# Fitting a minibinder to an Aspergillus C-type lectin domain

How does a small protein cover a helix whose oily, aromatic face is bordered by charges and an exposed strand? That is the chemical problem posed by this site on a C-type lectin domain-containing protein from Aspergillus.

Target: MLFAIASLLTTALAAQGALAASTTSTLGTQHCHSADQYGKYKDVKARVQQFGASMACYKKGGIISSGDSPISWYVTGANDKPGYNYGISWIDGCEGEPQNSSTPVDGATCEDLLIGNWKNCNNNGAGGWIDAGCVRYTFYPSV

Starting 64-residue binder: MRRLSAEEAEALLASTNLGPPIELLDADGNRFPFYEVADANGRSYFLFRDEEQDRPIAFERDAA

Folding the sequences together gives this model.
Amino acid sequence: MLFAIASLLTTALAAQGALAASTTSTLGTQHCHSADQYGKYKDVKARVQQFGASMACYKKGGIISSGDSPISWYVTGANDKPGYNYGISWIDGCEGEPQNSSTPVDGATCEDLLIGNWKNCNNNGAGGWIDAGCVRYTFYPSV
Amino acid sequence: MRRLSAEEAEALLASTNLGPPIELLDADGNRFPFYEVADANGRSYFLFRDEEQDRPIAFERDAA
């Protein structure tokens, strides 16, 4: 009688340990690209950058793992420059469980991170990147 | 920024007058027209029609 009850409790504890291993990622520090690393286009339009971020996350978001190909998304205005470049990639050599790139951390979405890469990094016109766990989110303008 | 459900996006489309779109192109030259819209409470959205599904997709923008 007592062993059967103890066995069930032991199994439940093991299951709890496994569930605890799938918590949210840790958000890294904002990094800004050097102005010399990418184009010199300071005339990025915030609404276009924000819509492009939403589309990148909508079309390309989801579960990402070590070994997955980098995701890139590009848009430009019909006759306008610059190009708007978005990236979502697994950091090379990073060890970790698969992550949901659409919801990288509590309180911030894929869109928020991609938008922040311009909003926080527009003084040099190059955009930036930020990491959440093993996933890197990037934005830069180009020709 | 929050993506609206399909039902929310349909309701938004039905309740707003769309102006001219902002036209974007991808690397292959495919067109991605989108609209900026506001609801009666002054909340702002991006609206886009997904050509693959012929359905509205919408995102609620954060306050400025």

Structures and binding outcomes here all come from computer prediction, with nothing measured at the bench. Each round makes replacements in the template, the best binder so far, and is judged against it.

## Round 1: M1S+A27R

Problem: Binder M1 touches target I115 and hydrogen-bonds through its backbone to D112, while A27 grazes target Y74. What does M1S+A27R do?

Solution: It is predicted to improve binding and becomes the template. S1 meets target E111, and R27 lies against target Y74 and hydrogen-bonds to N85. Arginine's reach may help, though either replacement could be responsible.

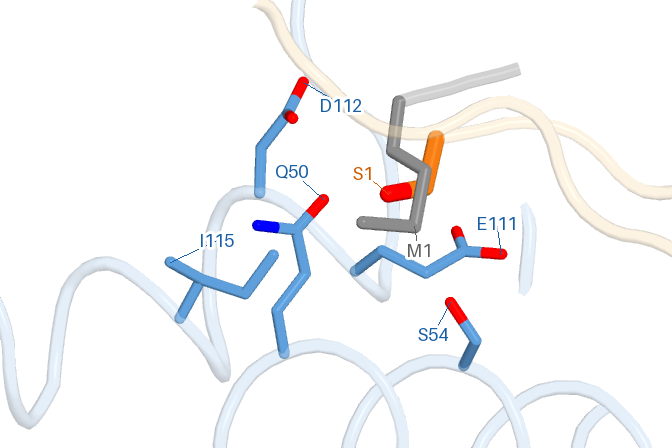
M1S near target E111, D112 and I115, with the old side chain gray, the new orange and target residues blue. The close-ups each come from a single predicted structure, whose polar contacts are dashed; the description keeps to bonds found in a majority of the models.

## Round 2: R2K+E23F

Problem: Binder R2 brushes target E111, and E23 skims target T76, G77 and A78. How does R2K+E23F fare?

Solution: Computed binding goes down sharply. K2 gains a salt bridge to target D112, while F23 only grazes A78. The contacts do not explain a loss this large.

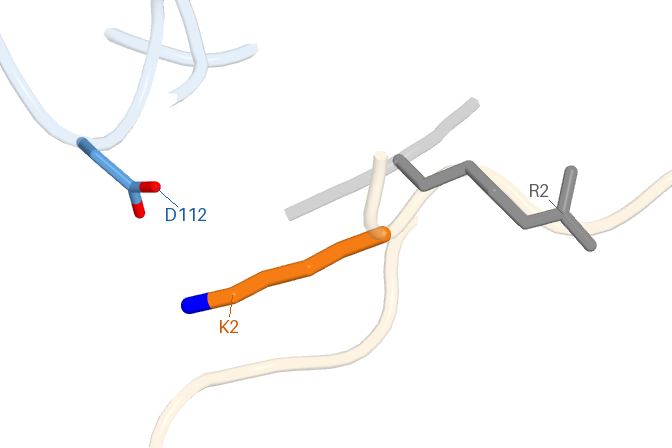
R2K beside target D112.

## Round 3: R27E+F48P

Problem: Binder R27 engages target Y74 and N85, and F48 covers target F51 and M55. What follows from R27E+F48P?

Solution: The variant scores far below the template and cannot be placed reliably. Proline may disrupt the binder's third strand, but the charge reversal could also contribute.

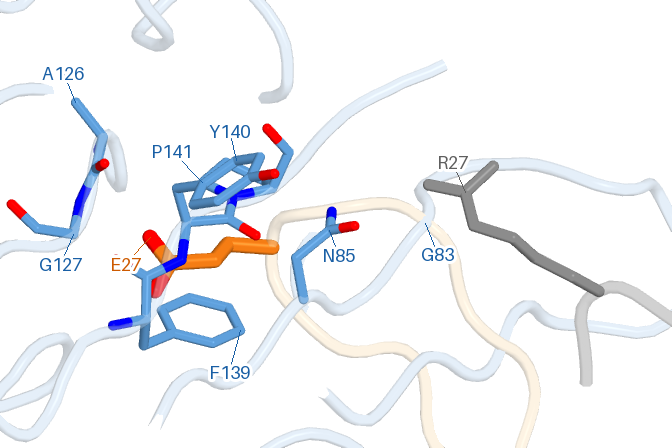
R27E overlaid on the template's pose, near target G83, N85 and F139.

## Round 4: E23K+D26E+F48W

Problem: Binder E23 and D26 lightly touch the target's Y74–A78 stretch, and F48 rests on target F51 and M55. What about E23K+D26E+F48W?

Solution: It is expected to reduce affinity greatly, and its position is uncertain. Tryptophan may crowd the helix face, though the other replacements cannot be excluded.

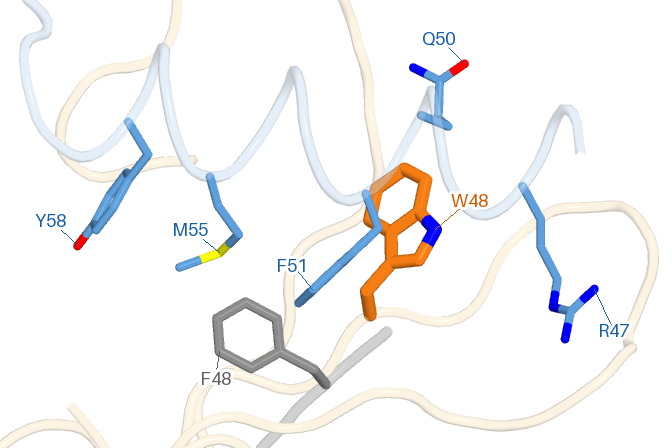
F48W with target F51, M55 and Y58.

## Round 5: S1G+F34R+E36R

Problem: Binder S1 meets target E111, F34 touches target F51, and E36 forms a salt bridge with target R47. What does S1G+F34R+E36R bring?

Solution: It is predicted to impair binding severely, leaving no dependable binding mode. Plausibly, R34 puts charge against an oily patch while R36 repels target R47.

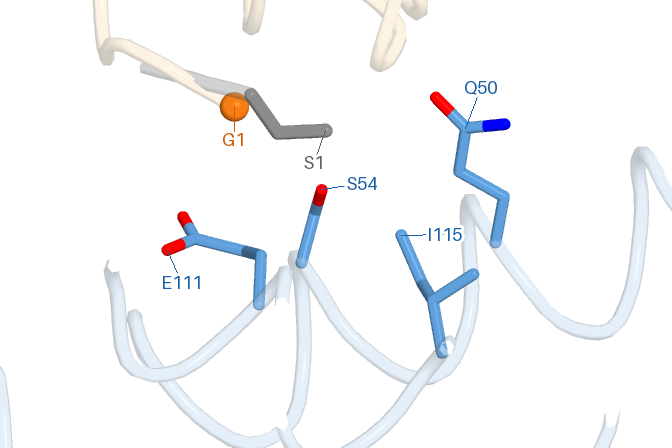
S1G overlaid on the template's pose, near target Q50, E111 and I115.

## Round 6: D50S+D62S

Problem: Binder D50 pairs with target K59. D62 hydrogen-bonds through its backbone to target Q50 and sits near the like-charged D112. How does D50S+D62S compare?

Solution: Computed binding goes down. Neither serine holds a steady contact, so the lost bonds may outweigh any relief from repulsion.

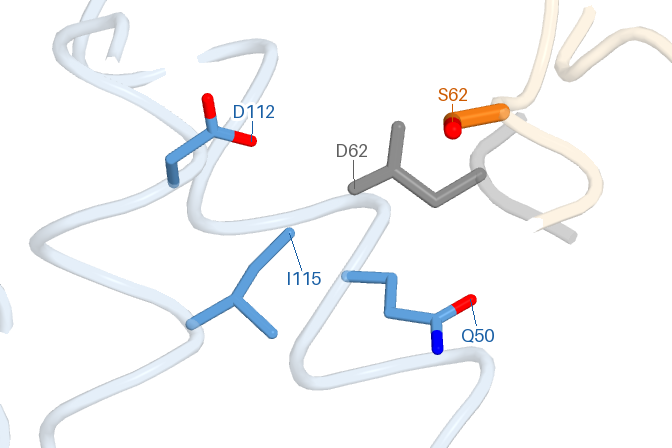
D62S near target Q50, D112 and I115.

## Round 7: R3F+E36S+D62S

Problem: Binder R3 leans on target Y58, E36 pairs with target R47, and D62 bonds to target Q50. What happens with R3F+E36S+D62S?

Solution: It scores far below the template. F3 keeps target Y58, but both serines disengage and binder F59 leaves target M55 and Y58. Losing the R47 salt bridge probably contributes.

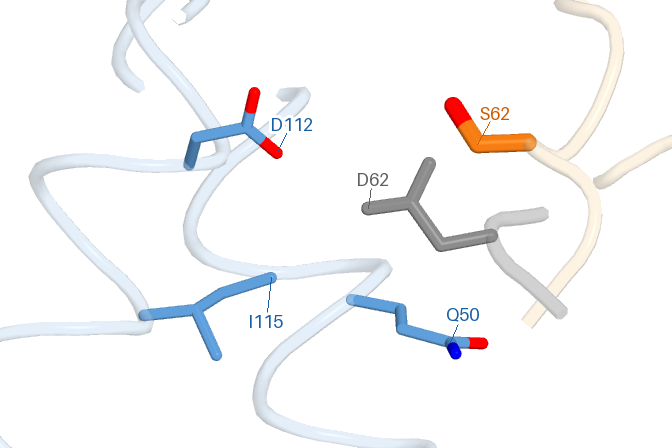
D62S with target Q50, D112 and I115.

## Round 8: I22L+D26A

Problem: Binder I22 lies against target R47, and D26 grazes target Y74 and V75. What does I22L+D26A change?

Solution: It is expected to reduce affinity steeply, and no trustworthy placement emerges. These modest contacts offer little explanation, though D26 might support the binder's own fold.

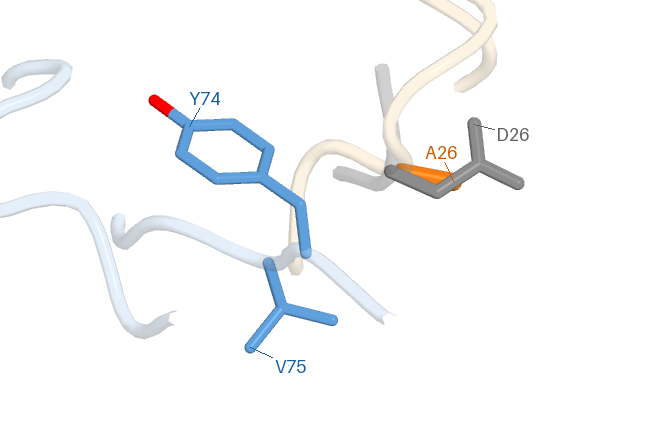
D26A beside target Y74 and V75.

## Round 9: R3Q+R27K+D62S

Problem: Binder R3 touches target Y58, R27 reaches target Y74 and N85, and D62 bonds to target Q50. Where does R3Q+R27K+D62S land?

Solution: It scores below the template. Q3 and K27 keep their tyrosine contacts, but the bonds to target N85 and Q50 vanish, and S62 only brushes target E111. Either lost bond could matter.

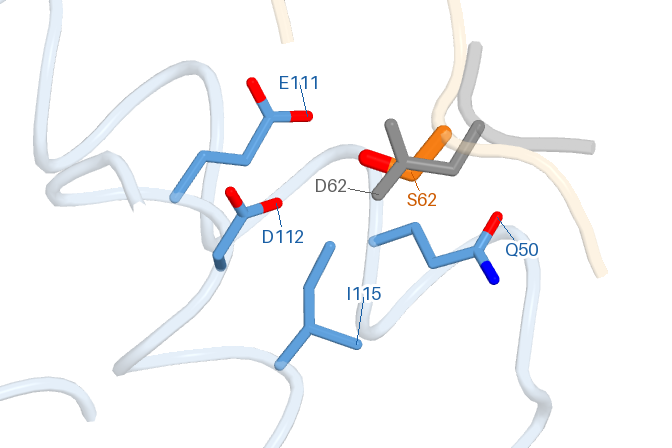
D62S among target Q50, E111 and D112.

## Round 10: S1M+T16S+R27S

Problem: Binder S1 meets target E111, T16 has no steady partner, and R27 engages target Y74 and N85. What comes of S1M+T16S+R27S?

Solution: It is predicted to impair binding. M1 regains target D112 and I115, but S27 scarcely reaches target Y74. This roughly undoes round 1, again without separating the positions.

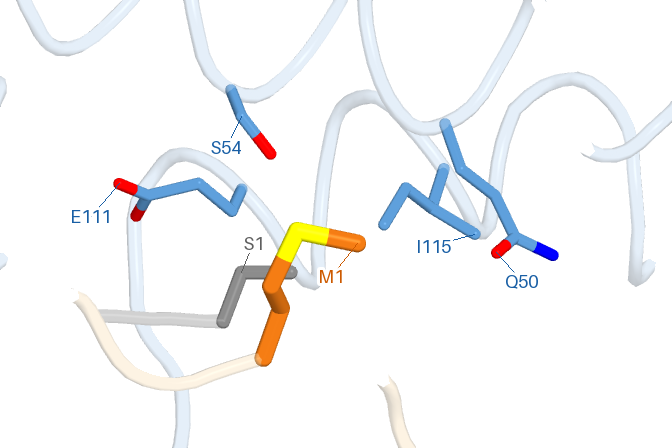
S1M near target Q50, E111 and I115.

## Round 11: S1H+R27Y+D50M

Problem: Binder S1 touches target E111, R27 bonds to target N85, and D50 pairs with target K59. How does S1H+R27Y+D50M perform?

Solution: Computed binding goes down markedly. H1 touches target Q50 and E111, Y27 keeps Y74, and M50 meets M55. The added bulk apparently cannot offset the lost polar bonds.

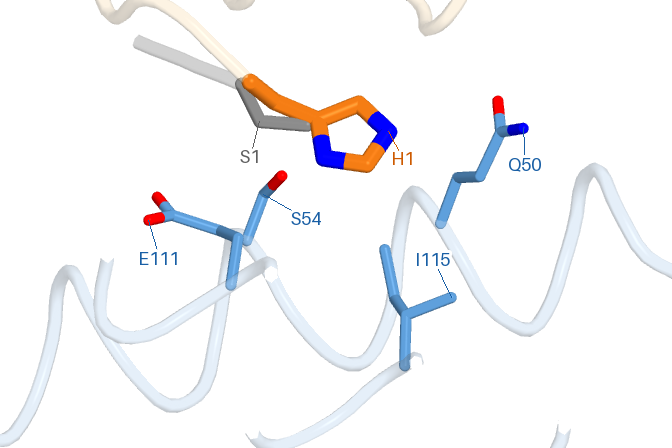
S1H near target Q50, E111 and I115.

## Round 12: L25R+F34Q

Problem: Binder L25 pairs backbone to backbone with target T76, and F34 rests on target F51. What is the effect of L25R+F34Q?

Solution: It is expected to reduce affinity greatly, with the binder's placement in doubt. As in round 5, a polar residue at 34 may suit target F51 poorly, though neither round isolates it.

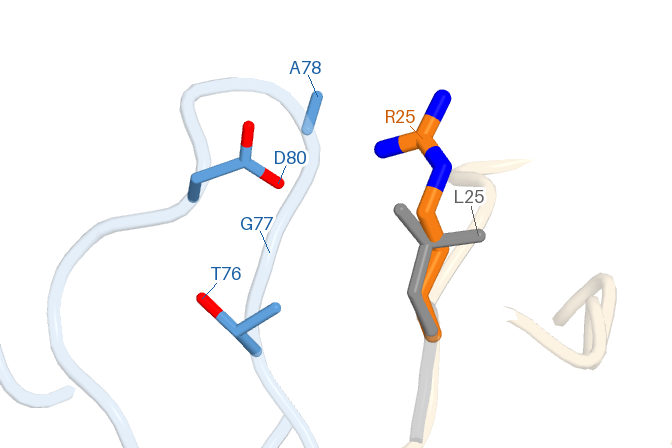
L25R beside target T76, G77 and A78.

## Round 13: F46I+I57V

Problem: Binder F46 spans target R47, Q50 and F51, while I57 touches target Y58. What does F46I+I57V yield?

Solution: It scores far below the template. V57 keeps target Y58, but I46 loses R47, and binder F59 slips off target F51 and M55. A flat ring at 46 may cover the helix better than a branched chain.

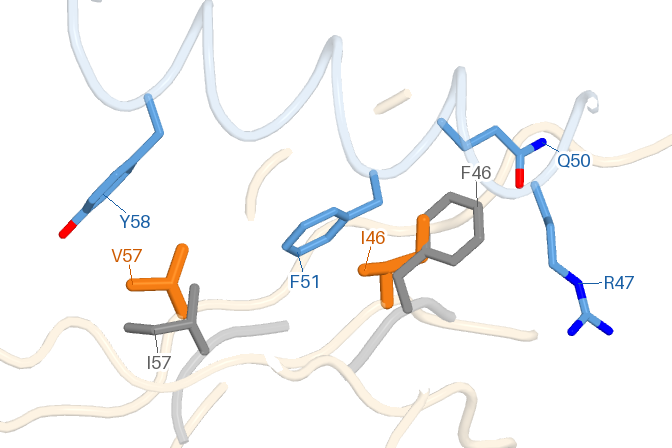
F46I+I57V against target R47, Q50, F51 and Y58.

## Round 14: F48L+I57V

Problem: Binder F48 covers target F51 and M55, and I57 meets target Y58. How does F48L+I57V turn out?

Solution: Computed binding is about level, so the template stays. Both new side chains keep those contacts, suggesting that 48 needs a fitting hydrophobe rather than a ring. With valine tolerated here, F46I becomes the likelier cause in round 13.

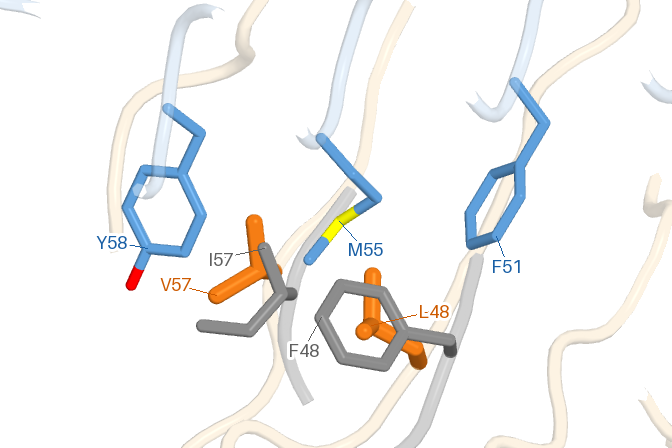
F48L+I57V against target F51, M55 and Y58.

## Round 15: T16S+F32Y

Problem: Binder T16 has no steady target contact, while F32 touches target M55 and W73. What does T16S+F32Y do?

Solution: It is expected to enhance affinity, and both replacements enter the template. Y32 keeps the same partners and S16 still has none. Tyrosine's hydroxyl may suit the patch's rim, but the contacts leave the gain unexplained.

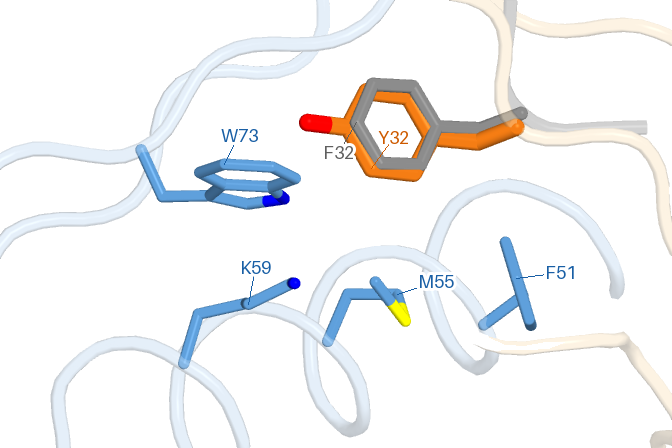
F32Y near target M55, K59 and W73.

## Round 16: R3K+L25M

Problem: Binder R3 leans on target Y58, and L25's backbone bonds to target T76. What follows from R3K+L25M?

Solution: It is predicted to impair binding heavily. Both contacts survive, but neighboring binder R2 loses its hold on target E111 and D112. A shift of the binder's N-terminus may be the cause.

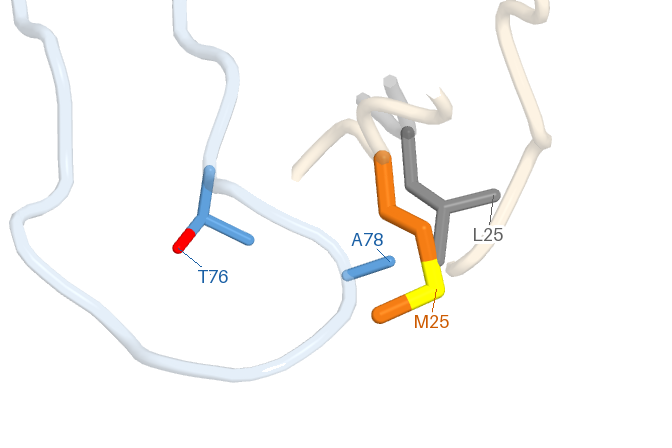
L25M beside target T76 and A78.

## Round 17: I22D+L25I+I57V

Problem: Binder I22 touches target R47, L25 pairs with target T76, and I57 meets target Y58. How does I22D+L25I+I57V fare?

Solution: Computed binding goes up, and all three are kept. D22 forms a salt bridge with target R47, while I25 and V57 retain their partners, although binder R27 loses its bond to target N85. The new charge pair and isoleucine's preference for strands may both help.

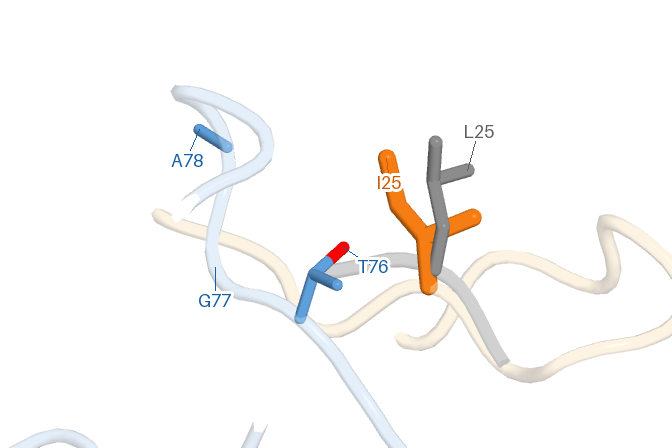
L25I alongside target T76, G77 and A78.

## What the target wants

The best design carries M1S+T16S+I22D+L25I+A27R+F32Y+I57V. It scores far above the start, with a confidently predicted interface.

Final binder: SRRLSAEEAEALLASSNLGPPDELIDRDGNRYPFYEVADANGRSYFLFRDEEQDRPVAFERDAA

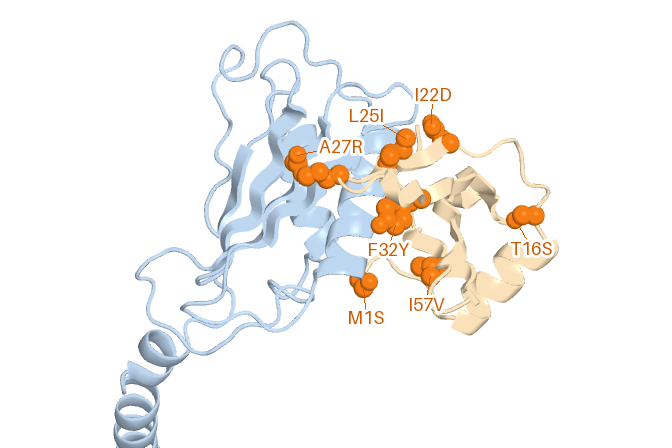
The final complex, with the target pale blue, the binder pale orange and side chains that differ from the start as orange spheres.

The predictions favor a hydrophobic sheet over target F51, M55, Y58 and W73, supplied by binder L24, Y32, F34, F46, F48, V57 and F59. Rings seem preferable at 34 and 46, while leucine is tolerated at 48. Binder E23 and I25 add backbone pairing with target A78 and T76.

Around that core, the predictions favor complementary polar groups: binder D22 and E36 at target R47, R2 at D112, D62 at K119, and D50 hydrogen-bonded to Y58. Arginines at binder 3 and 27 lie against target Y58 and Y74.

They disfavor variants with polar residues at binder 34, proline or tryptophan at 48, changes at 26, or loss of the acids at 36, 50 and 62. Because every replacement comes with others, these preferences remain inferences.